# Fitting a helical minibinder to a fibronectin type III domain protein

How can a helical binder hold a surface where exposed aromatic rings sit among charged groups? Rings and aliphatic side chains offer nonpolar area to bury, while carboxylates and backbone groups need polar partners if they lose their water. This site, made of strands and loops on a fibronectin type III domain-containing protein from Chitinophagaceae, poses both demands. All structures and binding effects here are computed, not measured.

Target sequence: MKALILLTGIALFTSGFISNEFDRSSTAVEKKAKPSNQHFNYFRAHRMANDASLNWSVGNPMDAASFMILFSYDSQYWYEVETIPATGASVYKYRDVTCQPGTTHYKIVAIQKDLSTVESTVEVVKIVKRG

Starting binder, 69 residues: DIERIERQIRRVERDMRMLEELLEEMARDGVKSERDRRRRRIYLRNLDRMAARERVLRRELRRERRAAQ

Structure prediction before any mutation:
Amino acid sequence: MKALILLTGIALFTSGFISNEFDRSSTAVEKKAKPSNQHFNYFRAHRMANDASLNWSVGNPMDAASFMILFSYDSQYWYEVETIPATGASVYKYRDVTCQPGTTHYKIVAIQKDLSTVESTVEVVKIVKRG
Amino acid sequence: DIERIERQIRRVERDMRMLEELLEEMARDGVKSERDRRRRRIYLRNLDRMAARERVLRRELRRERRAAQ
Repeated sequence: MKALILLTGIALFTSGFISNEFDRSSTAVEKKAKPSNQHFNYFRAHRMANDASLNWSVGNPMDAASFMILFSYDSQYWYEVETIPATGASVYKYRDVTCQPGTTHYKIVAIQKDLSTVESTVEVVKIVKRG
Repeated sequence: DIERIERQIRRVERDMRMLEELLEEMARDGVKSERDRRRRRIYLRNLDRMAARERVLRRELRRERRAAQ
């Protein structure tokens, strides 16, 4: 909806200024909605034995619908570990049991209820092979 | 562009081989725990996605090679 608005619809017509205001309003579509962003307060990843432990926090927890957990070996092509539903919590933890020895890049994509997406920063986990 | 696409194909093929080796190792060792089943499920899904990505890249490569003639 970008509704926006449509309008004024009603306008009443205080027309002299209204067109200007309508213009701003139209582009904004803003009210609640300007891709009012979800944002990550943090995203951290660290080694836990042979796995990667991922932790993140979001500023608008009720706007999120789900989180895609992505990994990559070069930050260019991303694979999905899993997508988990949002629970309304602001803090999440995830353990990636598929992490391989070597260097793995991670990021989280928050999928919002309005279907927009927000990405975390990229975190890097290094697992040294030794058991 | 042709070189870039070729590098991307080689990377996808390498990643697919790694997952295939992991799946073969799991088959030899046995899939016994829920952790093992979860790992296998994720690996299989990623193989499918890698194969699809490779098909896209190969179509793109054919287009670029024709355009360079």

The binder's first helix faces target Y73, D74, Y79 and Q100. Its second runs from target D51 and V97, past E82, V81 and E80, to Y79 and Y77. Each candidate is made from the running best, initially the starting binder, and compared with it.

## 1. R35K

Binder R35, on the second helix, forms a salt bridge with target D51 and lies against V97, close to the like-charged R95. Substituting lysine is predicted to weaken binding, and the candidate is dropped. It has no reliable bound model. Since lysine keeps the charge, arginine's reach or flat guanidinium group may be what matters.

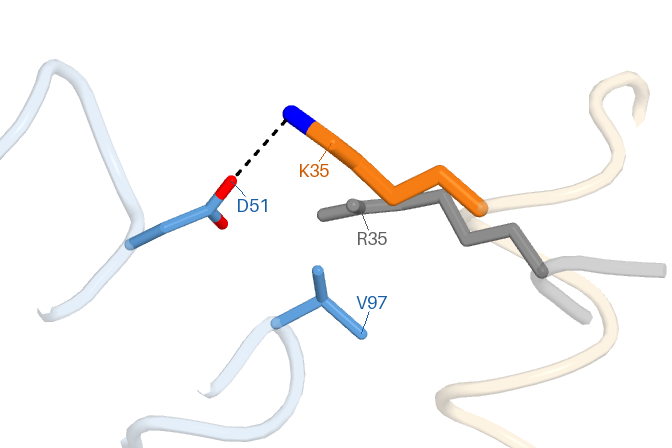
R35K beside target D51 and V97, with the old side chain gray, the new one orange and target residues blue. The close-ups each come from a single predicted structure, whose polar contacts are dashed; the text counts only contacts that most of the models share.

## 2. E64A

Binder E64 sits late in the second helix, with no lasting contact to the target. Predicted binding is essentially unchanged with alanine. A64 is just as detached, which probably explains the indifference. The starting binder remains the running best.

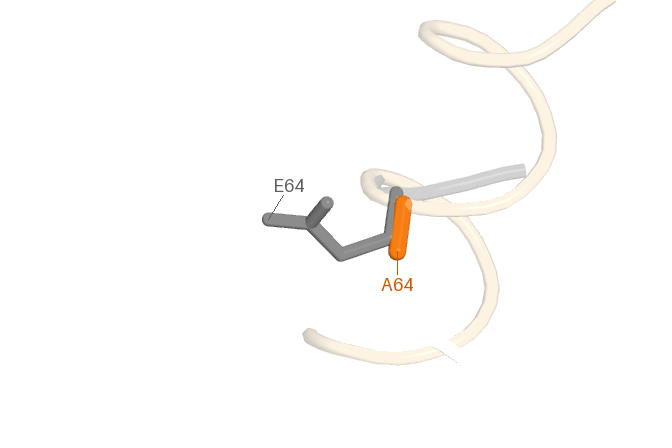
E64A, with no target residue near enough to draw.

## 3. R11M

On the first helix, binder R11 makes a salt bridge with target D74. Methionine leaves predicted binding about the same and is not kept. M11 only brushes target D74 and Q76, while binder Y43 gains a hydrogen bond to the target's T98 backbone. The salt bridge seems dispensable, though the new bond could mask its loss.

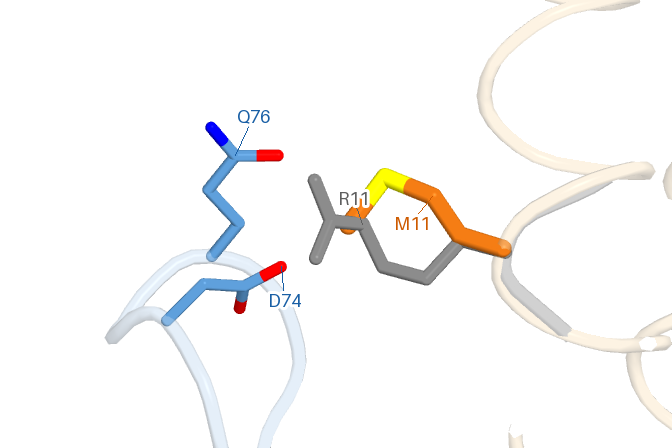
R11M with target D74 and Q76.

## 4. R11I and R49F

This candidate replaces binder R11, the partner of target D74, and binder R49, which lies along target E80 and pairs with its charge. The combination is predicted to weaken binding and is discarded. No trustworthy placement emerges. Removing both salt bridges may leave the acids poorly compensated, but neither mutation can be blamed individually.

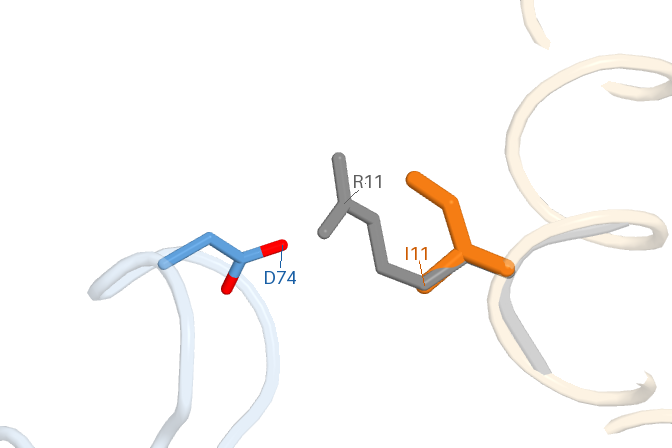
R11I overlaid on the earlier complex, near target D74.

## 5. N46Y and R49H

Binder N46 hydrogen-bonds to the backbone of target E80, and binder R49 engages that residue's side chain. Weaker binding is predicted for the pair, so the running best stands. The model cannot settle on a bound arrangement. Tyrosine may be too bulky so near the strand, and the shorter, mostly neutral histidine may serve E80 poorly.

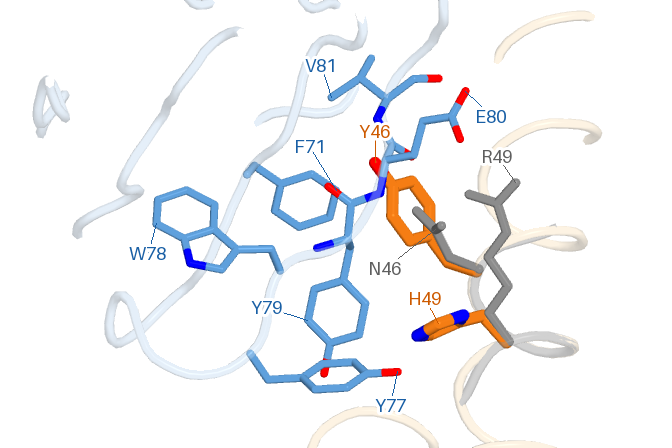
N46Y and R49H overlaid on the earlier complex, with target F71, Y77, W78, Y79, E80 and V81.

## 6. L19F, M26L and R35Y

Binder L19 and M26, both on the first helix, have no persistent target partners, while R35 meets target D51 and V97. Together the mutations are predicted to strengthen binding, and this becomes the running best.

The binder shifts. F19 now rests against target F71 and Y79, Y35 keeps V97 without the salt bridge, and L26 stays out of contact. Binder N46 gains target Y79, while R38 loses its salt bridge to target E82 and R45 its bond to the E80 backbone. The new aromatic cluster is a plausible source of the gain, although no candidate isolates it.

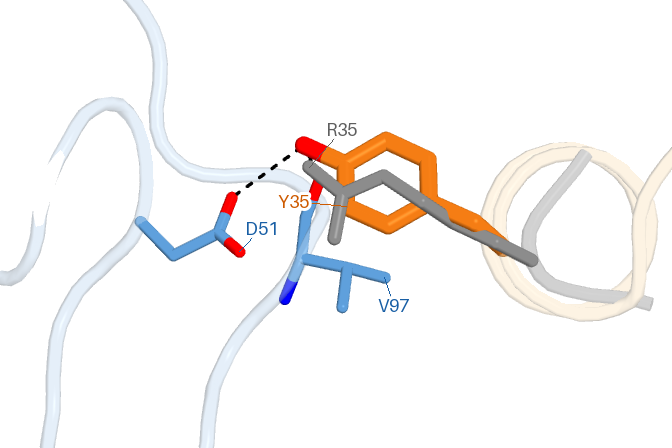
R35Y with target D51 and V97.

## 7. M18L

Binder M18 leans on the ring of target Y73. Leucine here is predicted to weaken binding, so methionine stays. L18 still reaches Y73, but the binder moves. A flexible, unbranched methionine may follow the ring in a way that leucine cannot without displacing the helix.

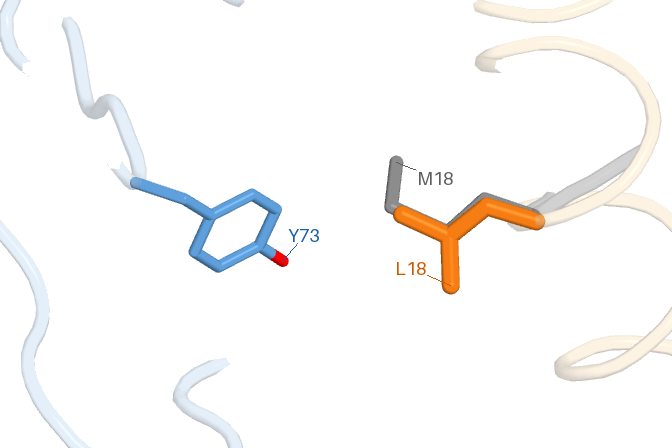
M18L against target Y73.

## 8. F19Q and R53D

Binder F19 touches target F71 and Y79, and binder R53 lies against target Y77. The calculations predict weaker binding, and both mutations are set aside. The bound geometry is too uncertain to read. Glutamine gives up a ring, and aspartate puts a short, negative side chain near an acid-rich surface, so either could be responsible.

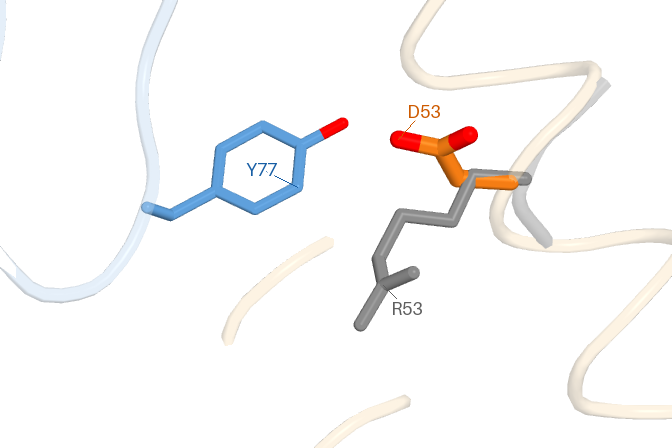
R53D overlaid on the earlier complex, beside target Y77.

## 9. M18L and R38G

Binder M18 contacts target Y73. Binder R38 covers target V97 and hydrogen-bonds to Y94 and the R95 backbone. This pair is predicted to weaken binding and goes no further. It yields no dependable complex. Glycine removes the whole R38 side chain and tends to destabilize helices, but M18L is unfavorable alone, so glycine's share is unknown.

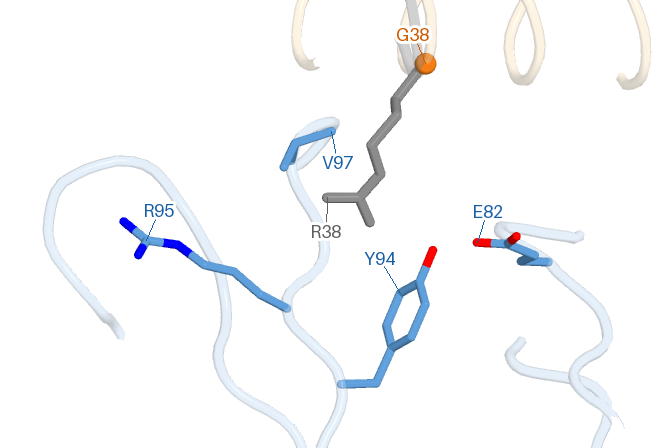
R38G overlaid on the earlier complex, with target E82, Y94, R95 and V97.

## 10. L22A

In the running best, binder L22 only grazes target Q100. Trimming it to alanine is predicted to strengthen binding, and the mutation is kept. A22 remains marginal, but binder D15 now lies against target Y73 and M18 reaches Q100, while binder F19 and N46 lose target Y79. Less bulk may let the first helix settle closer to the target's loops.

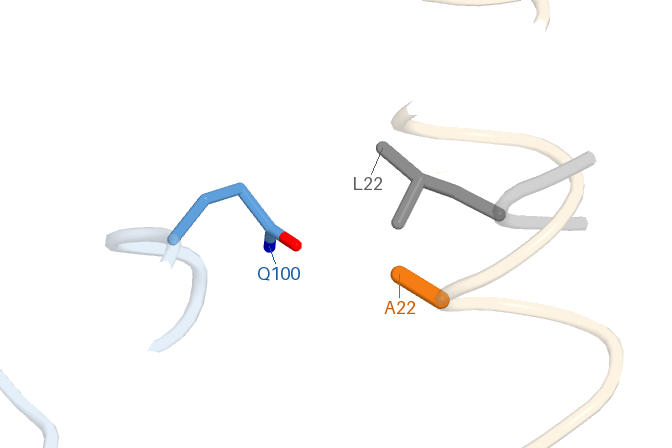
L22A near target Q100.

## 11. R14A

Binder R14, on the first helix, has no regular partner on the target. With alanine, predicted binding strengthens, giving a new running best. A14 makes no contact either, though binder F19 gains target Q100. The effect is probably indirect, perhaps from alanine's preference for helices or from less repulsion among the binder's many arginines.

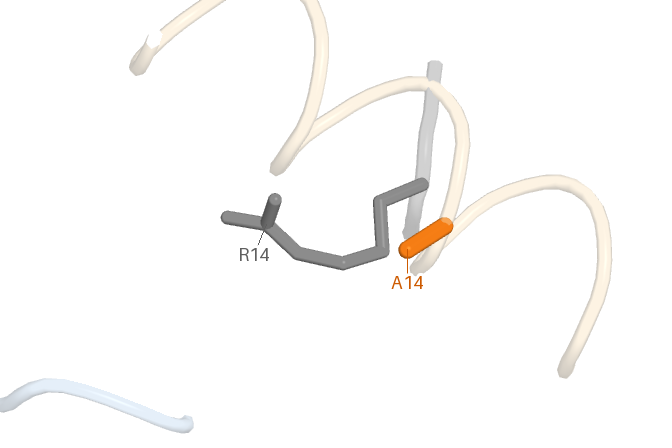
R14A, with no target residue within drawing range.

## 12. Q8L and R11I

Binder Q8 stands clear of the target, and R11 now just skims target Y73 and D74. The pair is predicted to weaken binding greatly and is rejected. Neither new side chain holds a target contact, and so small a contact change does not explain the drop. Isoleucine's β-branching may disturb the helix, which would fit methionine being tolerated, but R11I is never tested alone.

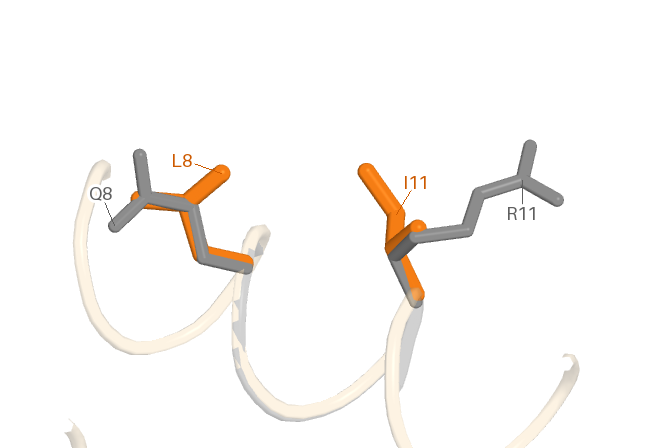
Q8L and R11I, with no target residue close enough to show.

## 13. R40L and V56D

Neither R40 nor V56, both on the binder's second helix, engages the target. Stronger binding is predicted, and both mutations carry forward. L40 and D56 also lie outside the interface, so contacts offer no explanation. Both reduce the binder's net positive charge, which might help it hold its shape.

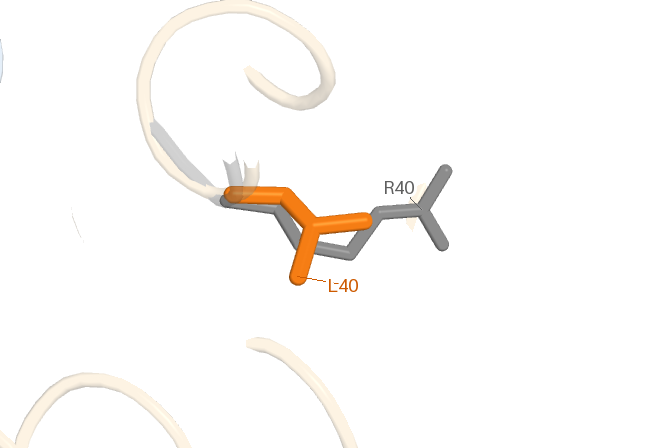
R40L, with no target residue near enough to appear.

## 14. Y35R and N46A

By now binder Y35 lies against target D51 and V97 and hydrogen-bonds to D51. Binder N46 touches target F71 and bonds to the E80 backbone. The combination is predicted to strengthen binding and becomes the running best.

R35 recovers its salt bridge with target D51 and keeps V97, despite the nearby R95. A46 scarcely reaches target F71, and binder R49 gains Y79. Hydrogen bonds from binder D15 to target Y79 and from binder Y43 to target Q100 disappear. The restored charge pair, a smaller residue at 46, or both may outweigh those losses.

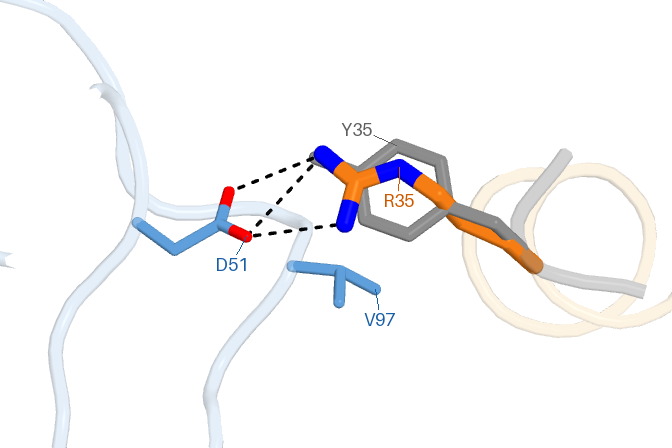
Y35R with target D51 and V97.

## 15. M18L and R35Y

Binder M18 now spans target Y73 and Q100, and R35 again pairs with target D51 beside V97. A large weakening of binding is predicted, leaving the running best in place. L18 keeps Q100 but loses Y73. Y35 retains V97 and trades the salt bridge for a hydrogen bond, while binder R49 regains its salt bridge to target E80. The lost ring contact is a likely contributor, given M18L's earlier cost, but the tyrosine may add to it.

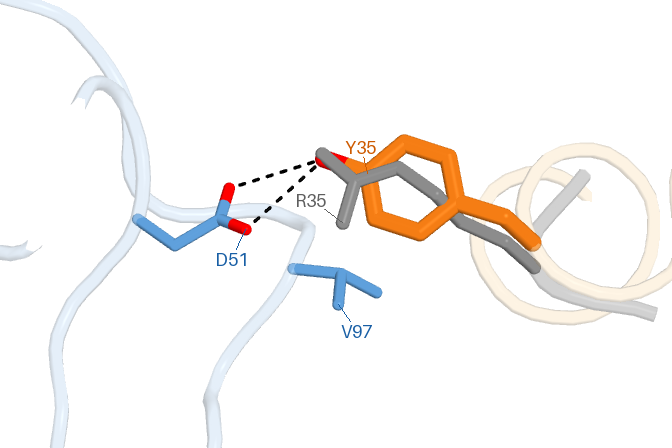
R35Y alongside target D51 and V97.

## 16. I42M, Y43E and R45W

Midway along the second helix, binder I42 sits against target V81 and T98, Y43 touches T98, and R45 lightly meets E80, V81 and E82. These mutations are predicted to weaken binding sharply, and none is kept.

The binder changes position. M42 holds only target V81, E43 still touches T98, and W45 makes glancing contact with E80 and V81. Binder R39 loses target T98, R41 loses its salt bridge to target E82, and R35 moves away from target R95. Reshaping this central patch probably unseats the helix, though the mutations cannot be separated.

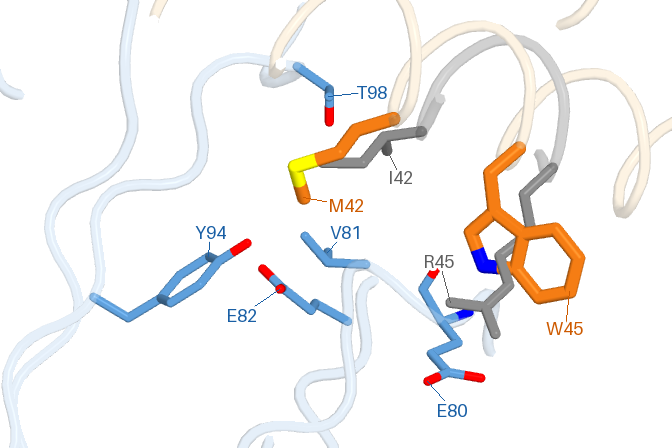
I42M and R45W with target E80, V81, E82, Y94 and T98.

## The final design

Candidate 14 is the best overall, carrying R14A, L19F, L22A, M26L, R40L, N46A and V56D. It is predicted to bind far more strongly than the starting binder, with a confidently modelled interface.

Final sequence: DIERIERQIRRVEADMRMFEEALEELARDGVKSERDRRRLRIYLRALDRMAARERDLRRELRRERRAAQ

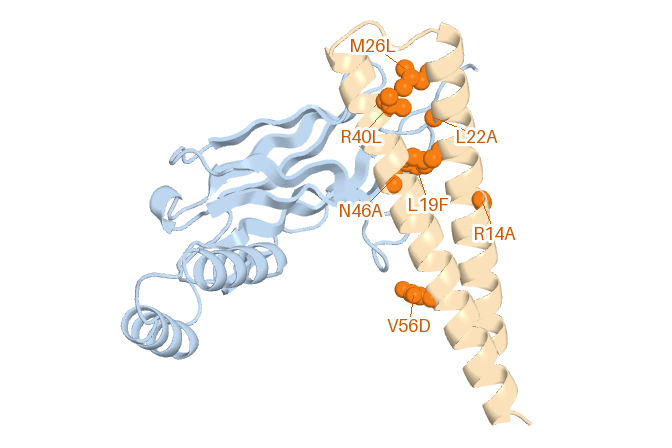
The final complex, with the target pale blue, the binder pale orange and side chains that differ from the start as orange spheres.

## What this target wants

The predictions favor nonpolar cover for the target's F71, Y73 and Q100, supplied by a flexible methionine at binder position 18 and an aromatic ring at 19, with D15 also against Y73. On the second helix, they favor keeping a branched hydrophobe at 42 and tyrosine at 43 over the target's V81 and T98 patch. Binder R49, M50 and R53 supply long side chains for target Y79 and Y77.

Arginines suit the acidic part of the site, offering both charge and packing surface. Binder R35 pairs with target D51, R38 and R41 pair with E82, and R35, R38 and R39 cover V97. R38 also bonds to target Y94 and the R95 backbone. Alanine is favored at binder positions 14 and 22, and at 46 when accompanied by R35.

The clearest substitutions to avoid are leucine at 18 and lysine at 35, each predicted to weaken binding alone. With less certainty, because they are tested only in combination, the predictions also argue against isoleucine at 11, glutamine at 19, glycine at 38, tyrosine at 46, rings at 49, aspartate at 53, and rebuilding 42, 43 and 45 together.